The target is a Rossmann fold domain-containing protein from Erythrobacter sp., possibly just one domain of it.

Target sequence: MALAQYQVSELPESPLEASAAFFAEHLDAARSVACGGDLLIILPSAGPDHAEWRQAVARDMARDAAPSRVNVIGAGDQAQKETLIRYLADAKGVTGHYSQTND

Starting minibinder sequence: SKYRITEKDLDFFDKFFVGDFSDFANNIIEGNESSGEELSDEVLELAKSEELKGKPTKEAKKEFLKKINA

All structures and binding effects here are model predictions, and experiments might show something different.

## Trial 1: Val18 and Asn27

In the Val18→Phe, Asn27→Trp variant, predicted recognition of the target is poorer, so the starting design remains the baseline. The binder's loop residue Val18 lies against target Tyr98 and Ser99 and pairs backbones with Tyr98. Its Asn27, in helix 2, hydrogen-bonds to the backbone of target Gly96. The variant cannot be placed reliably, perhaps because bulky rings crowd these sites.

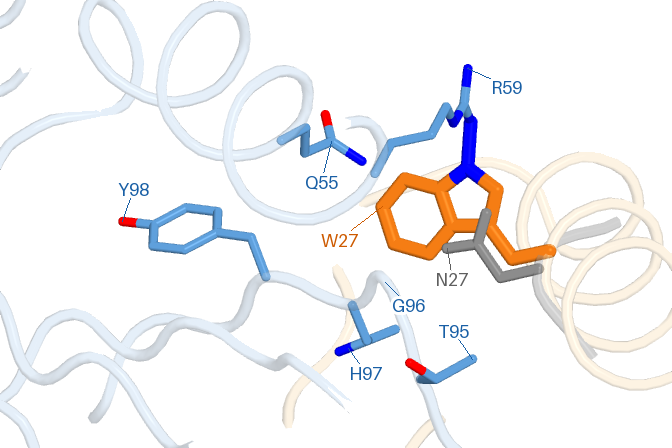
Asn27→Trp near target Gly96 and His97, with the old side chain gray, the new one orange and target residues blue. The close-ups each come from a single predicted structure, whose polar contacts are dashed; the discussion ignores those that don't recur across predictions.

## Trial 2: Phe16 and Val18

It would seem that Phe16→Gln with Val18→Tyr leaves predicted affinity lower. Phe16, in binder helix 1, rests against target Gln80, Thr83 and Leu84. Glutamine offers less nonpolar surface, while tyrosine again enlarges position 18. The new pose is uncertain, and either swap could be responsible.

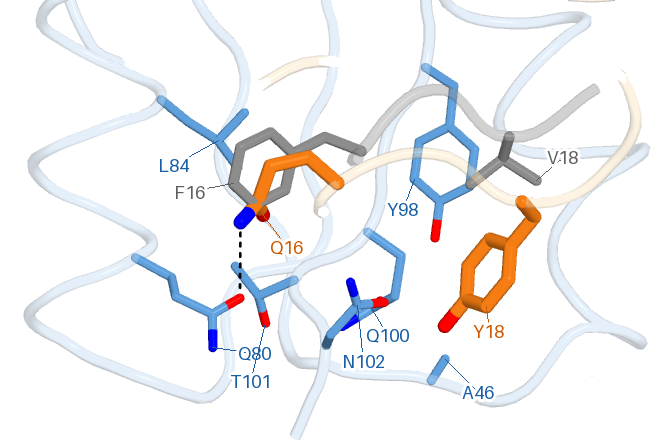
Phe16→Gln and Val18→Tyr with target Gln80, Leu84, Tyr98 and Gln100.

## Trial 3: Ser34

Per the model, binding after Ser34→Ala moves neither up nor down, and the baseline stands. This helix 2 serine only grazes target Ala66, and alanine similarly brushes Ala66 and Pro67. The hydroxyl appears dispensable here.

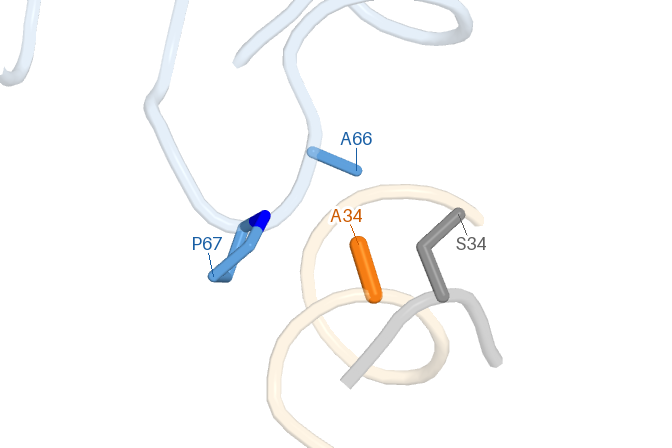
Ser34→Ala beside target Ala66 and Pro67.

## Trial 4: Tyr3 and Phe12

The modeled complex suggests that Tyr3→Leu with Phe12→Val leaves binding about the same, so neither is kept. Loop residue Tyr3 leans on target Lys92 and Gly93, which leucine only skims. Phe12, in helix 1, meets target Leu84, Tyr87 and Ser99, whereas valine retains just Tyr87. Smaller nonpolar residues seem tolerable despite the thinner interface.

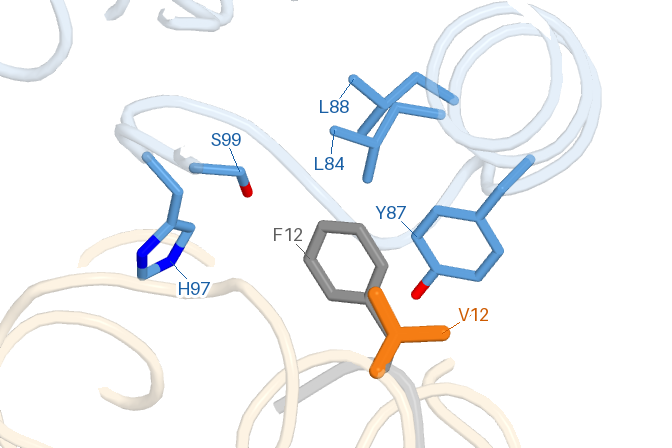
Phe12→Val with target Leu84, Tyr87 and Ser99.

## Trial 5: Asp9 and Lys15

In the Asp9→Ile, Lys15→His variant, computed recognition is poorer. In binder helix 1, Asp9 hydrogen-bonds to target Tyr87, and Lys15 uses its backbone to bond to target Asn102. Isoleucine's side chain cannot hydrogen-bond, a plausible cost, but with paired swaps and no dependable pose the cause stays open.

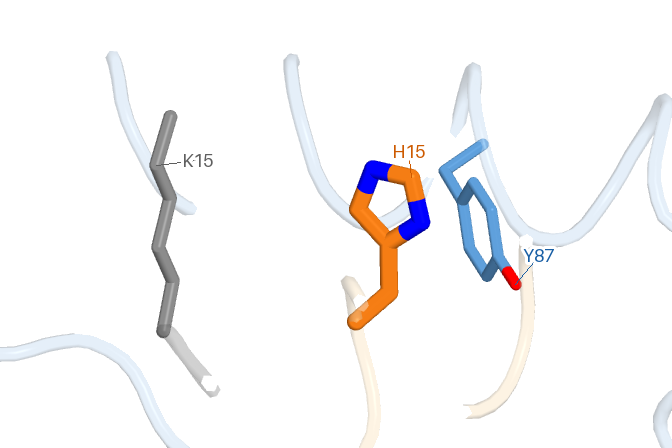
Lys15→His with target Tyr87, the variant laid onto the earlier design's pose.

## Trial 6: Ile28

It would seem that Ile28→Tyr leaves predicted affinity roughly where it was, and it is not adopted. Ile28, in binder helix 2, sits against target His97. The tyrosine variant's placement is doubtful, so this is weak evidence that a ring fits.

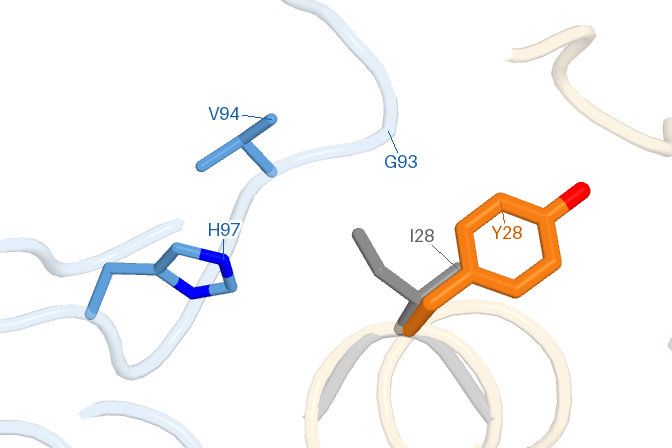
Ile28→Tyr near target Gly93, Val94 and His97.

## Trial 7: Phe12

Per the model, binding after Phe12→Asn moves downward. A polar amide replaces the ring that covers target Leu84 and Tyr87, and no trustworthy pose emerges. Since valine is tolerated in trial 4, nonpolar character probably matters more here than size.

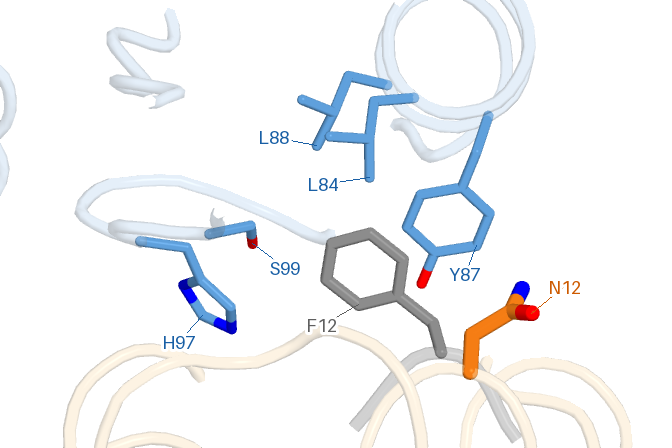
Phe12→Asn near target Leu84, Tyr87 and Leu88, the variant laid onto the earlier design's pose.

## Trial 8: Phe16 and Ser34

The modeled complex suggests that Phe16→Ile with Ser34→Ala loosens binding, and its arrangement is uncertain. Ser34→Ala alone is neutral, which points to position 16. Isoleucine is nonpolar but shorter and branched near the backbone, so it may fail to cover target Leu84 as the flat ring does.

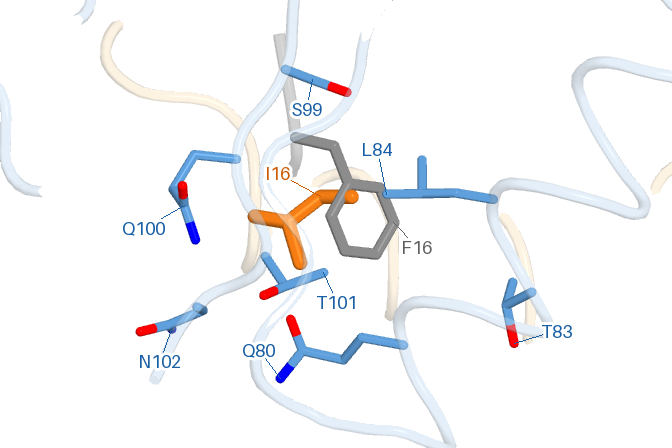
Phe16→Ile with target Gln80, Thr83, Leu84 and Gln100.

## Trial 9: Tyr3 and Phe24

In the Tyr3→Thr, Phe24→Asn variant, predicted recognition is poorer. Tyr3 contacts target Lys92 and Gly93, while Phe24, in binder helix 2, contacts target His97. Both rings give way to small polar groups, and the model settles on no clear pose. Lost nonpolar surface at either site could explain this.

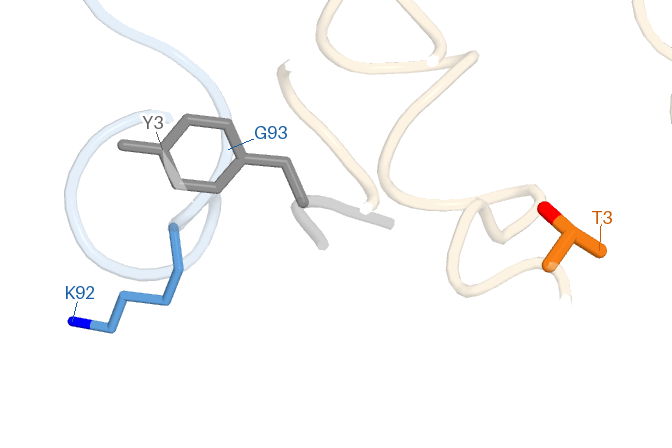
Tyr3→Thr near target Lys92 and Gly93, the variant laid onto the earlier design's pose.

## Trial 10: Gly31 and Ser35

It would seem that Gly31→Ile with Ser35→Ala leaves predicted affinity higher, and this becomes the baseline. Both lie in binder helix 2. Glycine hardly reaches target Thr95, but isoleucine rests against it, while position 35 makes no lasting contact either way. Binder Tyr3, Ile5 and Asp9 also gain contacts along target Gly93 to Thr95, though Tyr3 leaves target Lys92 and Ile28 leaves target His97. Filling a gap may help, as may replacing residues that favor helices poorly; neither swap is tested alone.

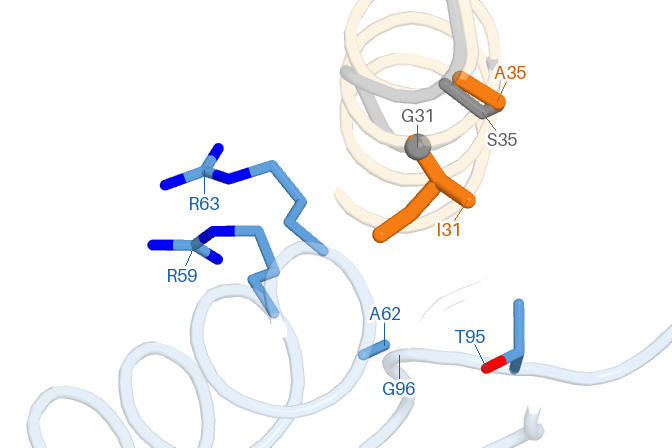
Gly31→Ile and Ser35→Ala with target Arg59, Thr95 and Gly96, the old binder laid onto the new pose.

## Trial 11: Phe24

Per the model, binding after Phe24→Leu moves sharply upward, giving a new baseline. Leucine makes only glancing contact with target His97, less than phenylalanine, and binder Ile5 loses touch with target Gly93. These contacts do not explain the gain. Possibly a smaller, still nonpolar side chain lets the binder settle more comfortably.

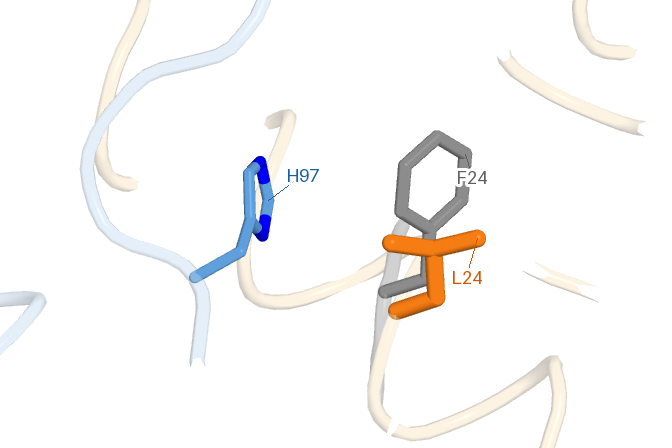
Phe24→Leu beside target His97.

## Trial 12: Phe13

The modeled complex suggests that Phe13→His greatly loosens binding. Phe13, in binder helix 1, nestles against target Val94 and His97, while histidine holds no consistent contact. The backbone hydrogen bonds from binder Lys8 and Asp9 to target Tyr87 also disappear. The more polar ring probably suits this patch poorly, unseating its neighbors too.

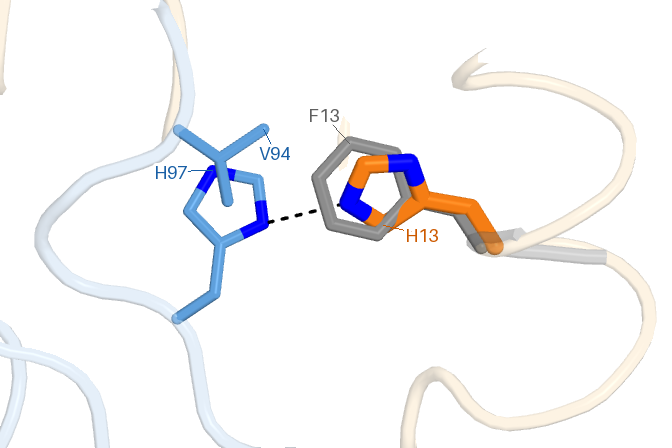
Phe13→His with target Val94 and His97.

## Trial 13: Asp9 and Val18

In the Asp9→His, Val18→Ala variant, computed recognition is far poorer. In the baseline, Asp9 hydrogen-bonds to target Tyr87 and touches Val94, while Val18 lies along target Tyr98, Ser99 and Gln100. Histidine changes the shape and charge at one site, and alanine strips nonpolar surface from the other. The pose is unreliable, and the two effects cannot be separated.

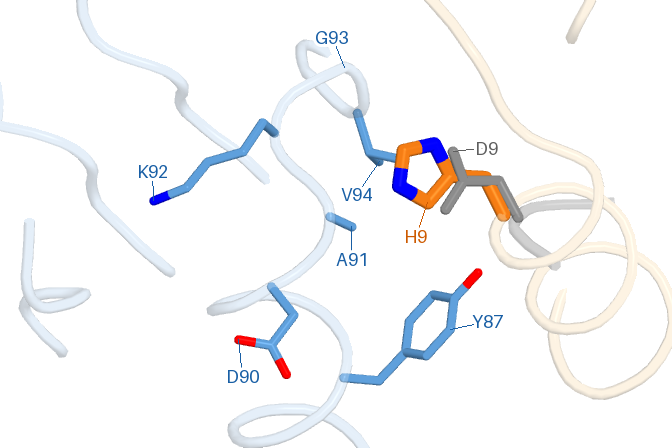
Asp9→His near target Tyr87 and Val94.

## Trial 14: Leu24 and Asn27

It would seem that Leu24→Thr with Asn27→Gln leaves predicted affinity much lower. Threonine actually sits more firmly against target His97 than leucine does. Asn27, however, hydrogen-bonds to target Arg59, His97 and the Gly96 backbone, whereas glutamine merely rests against Arg59. Its extra methylene may push the amide out of register, though threonine's polarity could also contribute.

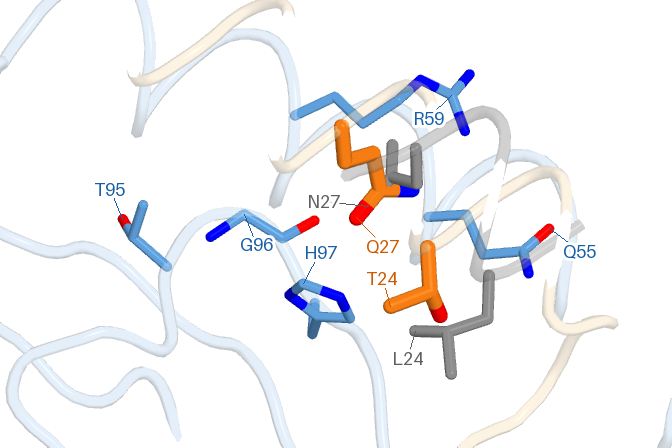
Asn27→Gln and Leu24→Thr with target Arg59, Gly96 and His97.

## Trial 15: Arg4 and Phe17

Per the model, binding after Arg4→Glu with Phe17→Tyr moves neither up nor down, so the baseline holds. Both are binder loop positions. Residue 4 skims target Gly93 with either charge, and either ring at 17 lies against target His97, suggesting room for the added hydroxyl.

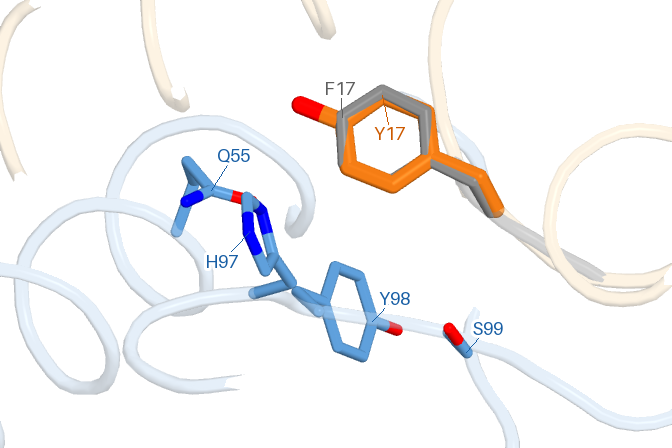
Phe17→Tyr near target His97 and Tyr98.

## Trial 16: Arg4 and Lys67

The modeled complex suggests that Arg4→Tyr with Lys67→Leu tightens binding, and both enter the baseline. Tyrosine, like arginine, only brushes target Gly93, and position 67, in binder helix 4, has no persistent target contact. Binder Ile5 even loses contact with target Val94. The interface does not explain the improvement, which might arise within the binder itself.

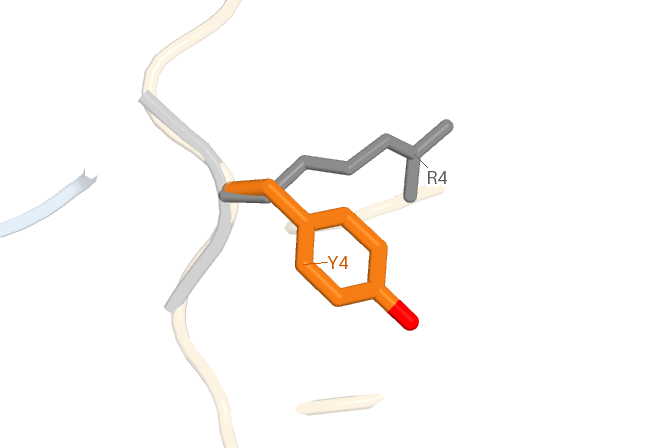
Arg4→Tyr, with no target residue close enough to be drawn.

## Trial 17: Asn27 and Ile31

In the Asn27→Met, Ile31→Phe variant, predicted recognition is far poorer. Asn27 now hydrogen-bonds to target Gln55, Gly96 and His97, which methionine cannot mimic. Ile31 fits against target Arg59 and Gly96, where phenylalanine may be too large. No credible pose remains to distinguish these possibilities.

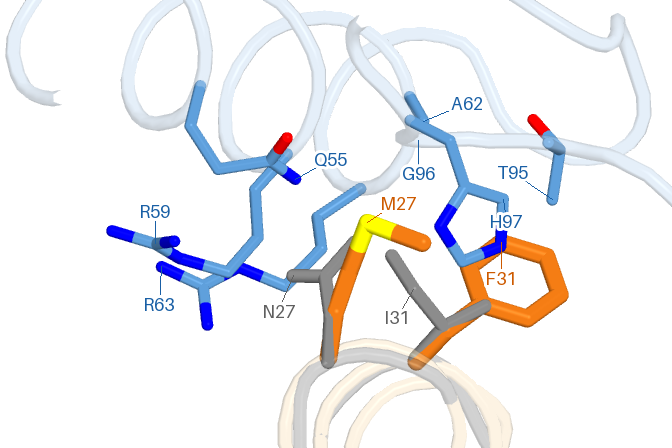
Asn27→Met and Ile31→Phe near target Gln55, Arg59, Gly96 and His97, the variant laid onto the earlier design's pose.

## What this target wants

The best design comes from trial 16 and carries Arg4→Tyr, Phe24→Leu, Gly31→Ile, Ser35→Ala and Lys67→Leu. Its modeled interface is confident, and its predicted binding is far better than the starting design's.

Final sequence: SKYYITEKDLDFFDKFFVGDFSDLANNIIEINESAGEELSDEVLELAKSEELKGKPTKEAKKEFLKLINA

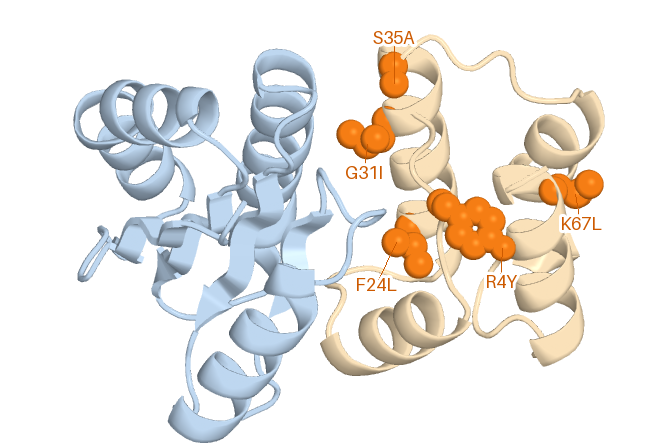
The whole final complex, with the target pale blue, the binder pale orange and side chains that differ from the start as orange spheres.

The predictions favor a nonpolar face on binder helix 1: Phe12 against target Leu84, Tyr87 and Leu88, Phe13 against Val94 and His97, and Phe16 against Leu84. Binder Phe16 and Val18 pair backbones with the target strand at Gln100 and Tyr98, while an aromatic residue at 17 covers target His97. In helix 2, they favor leucine over phenylalanine at 24, and the best design sets Ile31 against target Arg59 and Gly96.

The polar anchors are binder Asp9 at target Tyr87, Asn27 at target Gln55, Gly96 and His97, and Glu30, which forms salt bridges with target Arg59 and Arg63 but is never swapped.

The predictions argue against asparagine at 12, histidine at 13 and isoleucine at 16. They also discourage small polar residues at 24 and replacing Asp9, Val18 or Asn27, although that evidence comes only from paired swaps.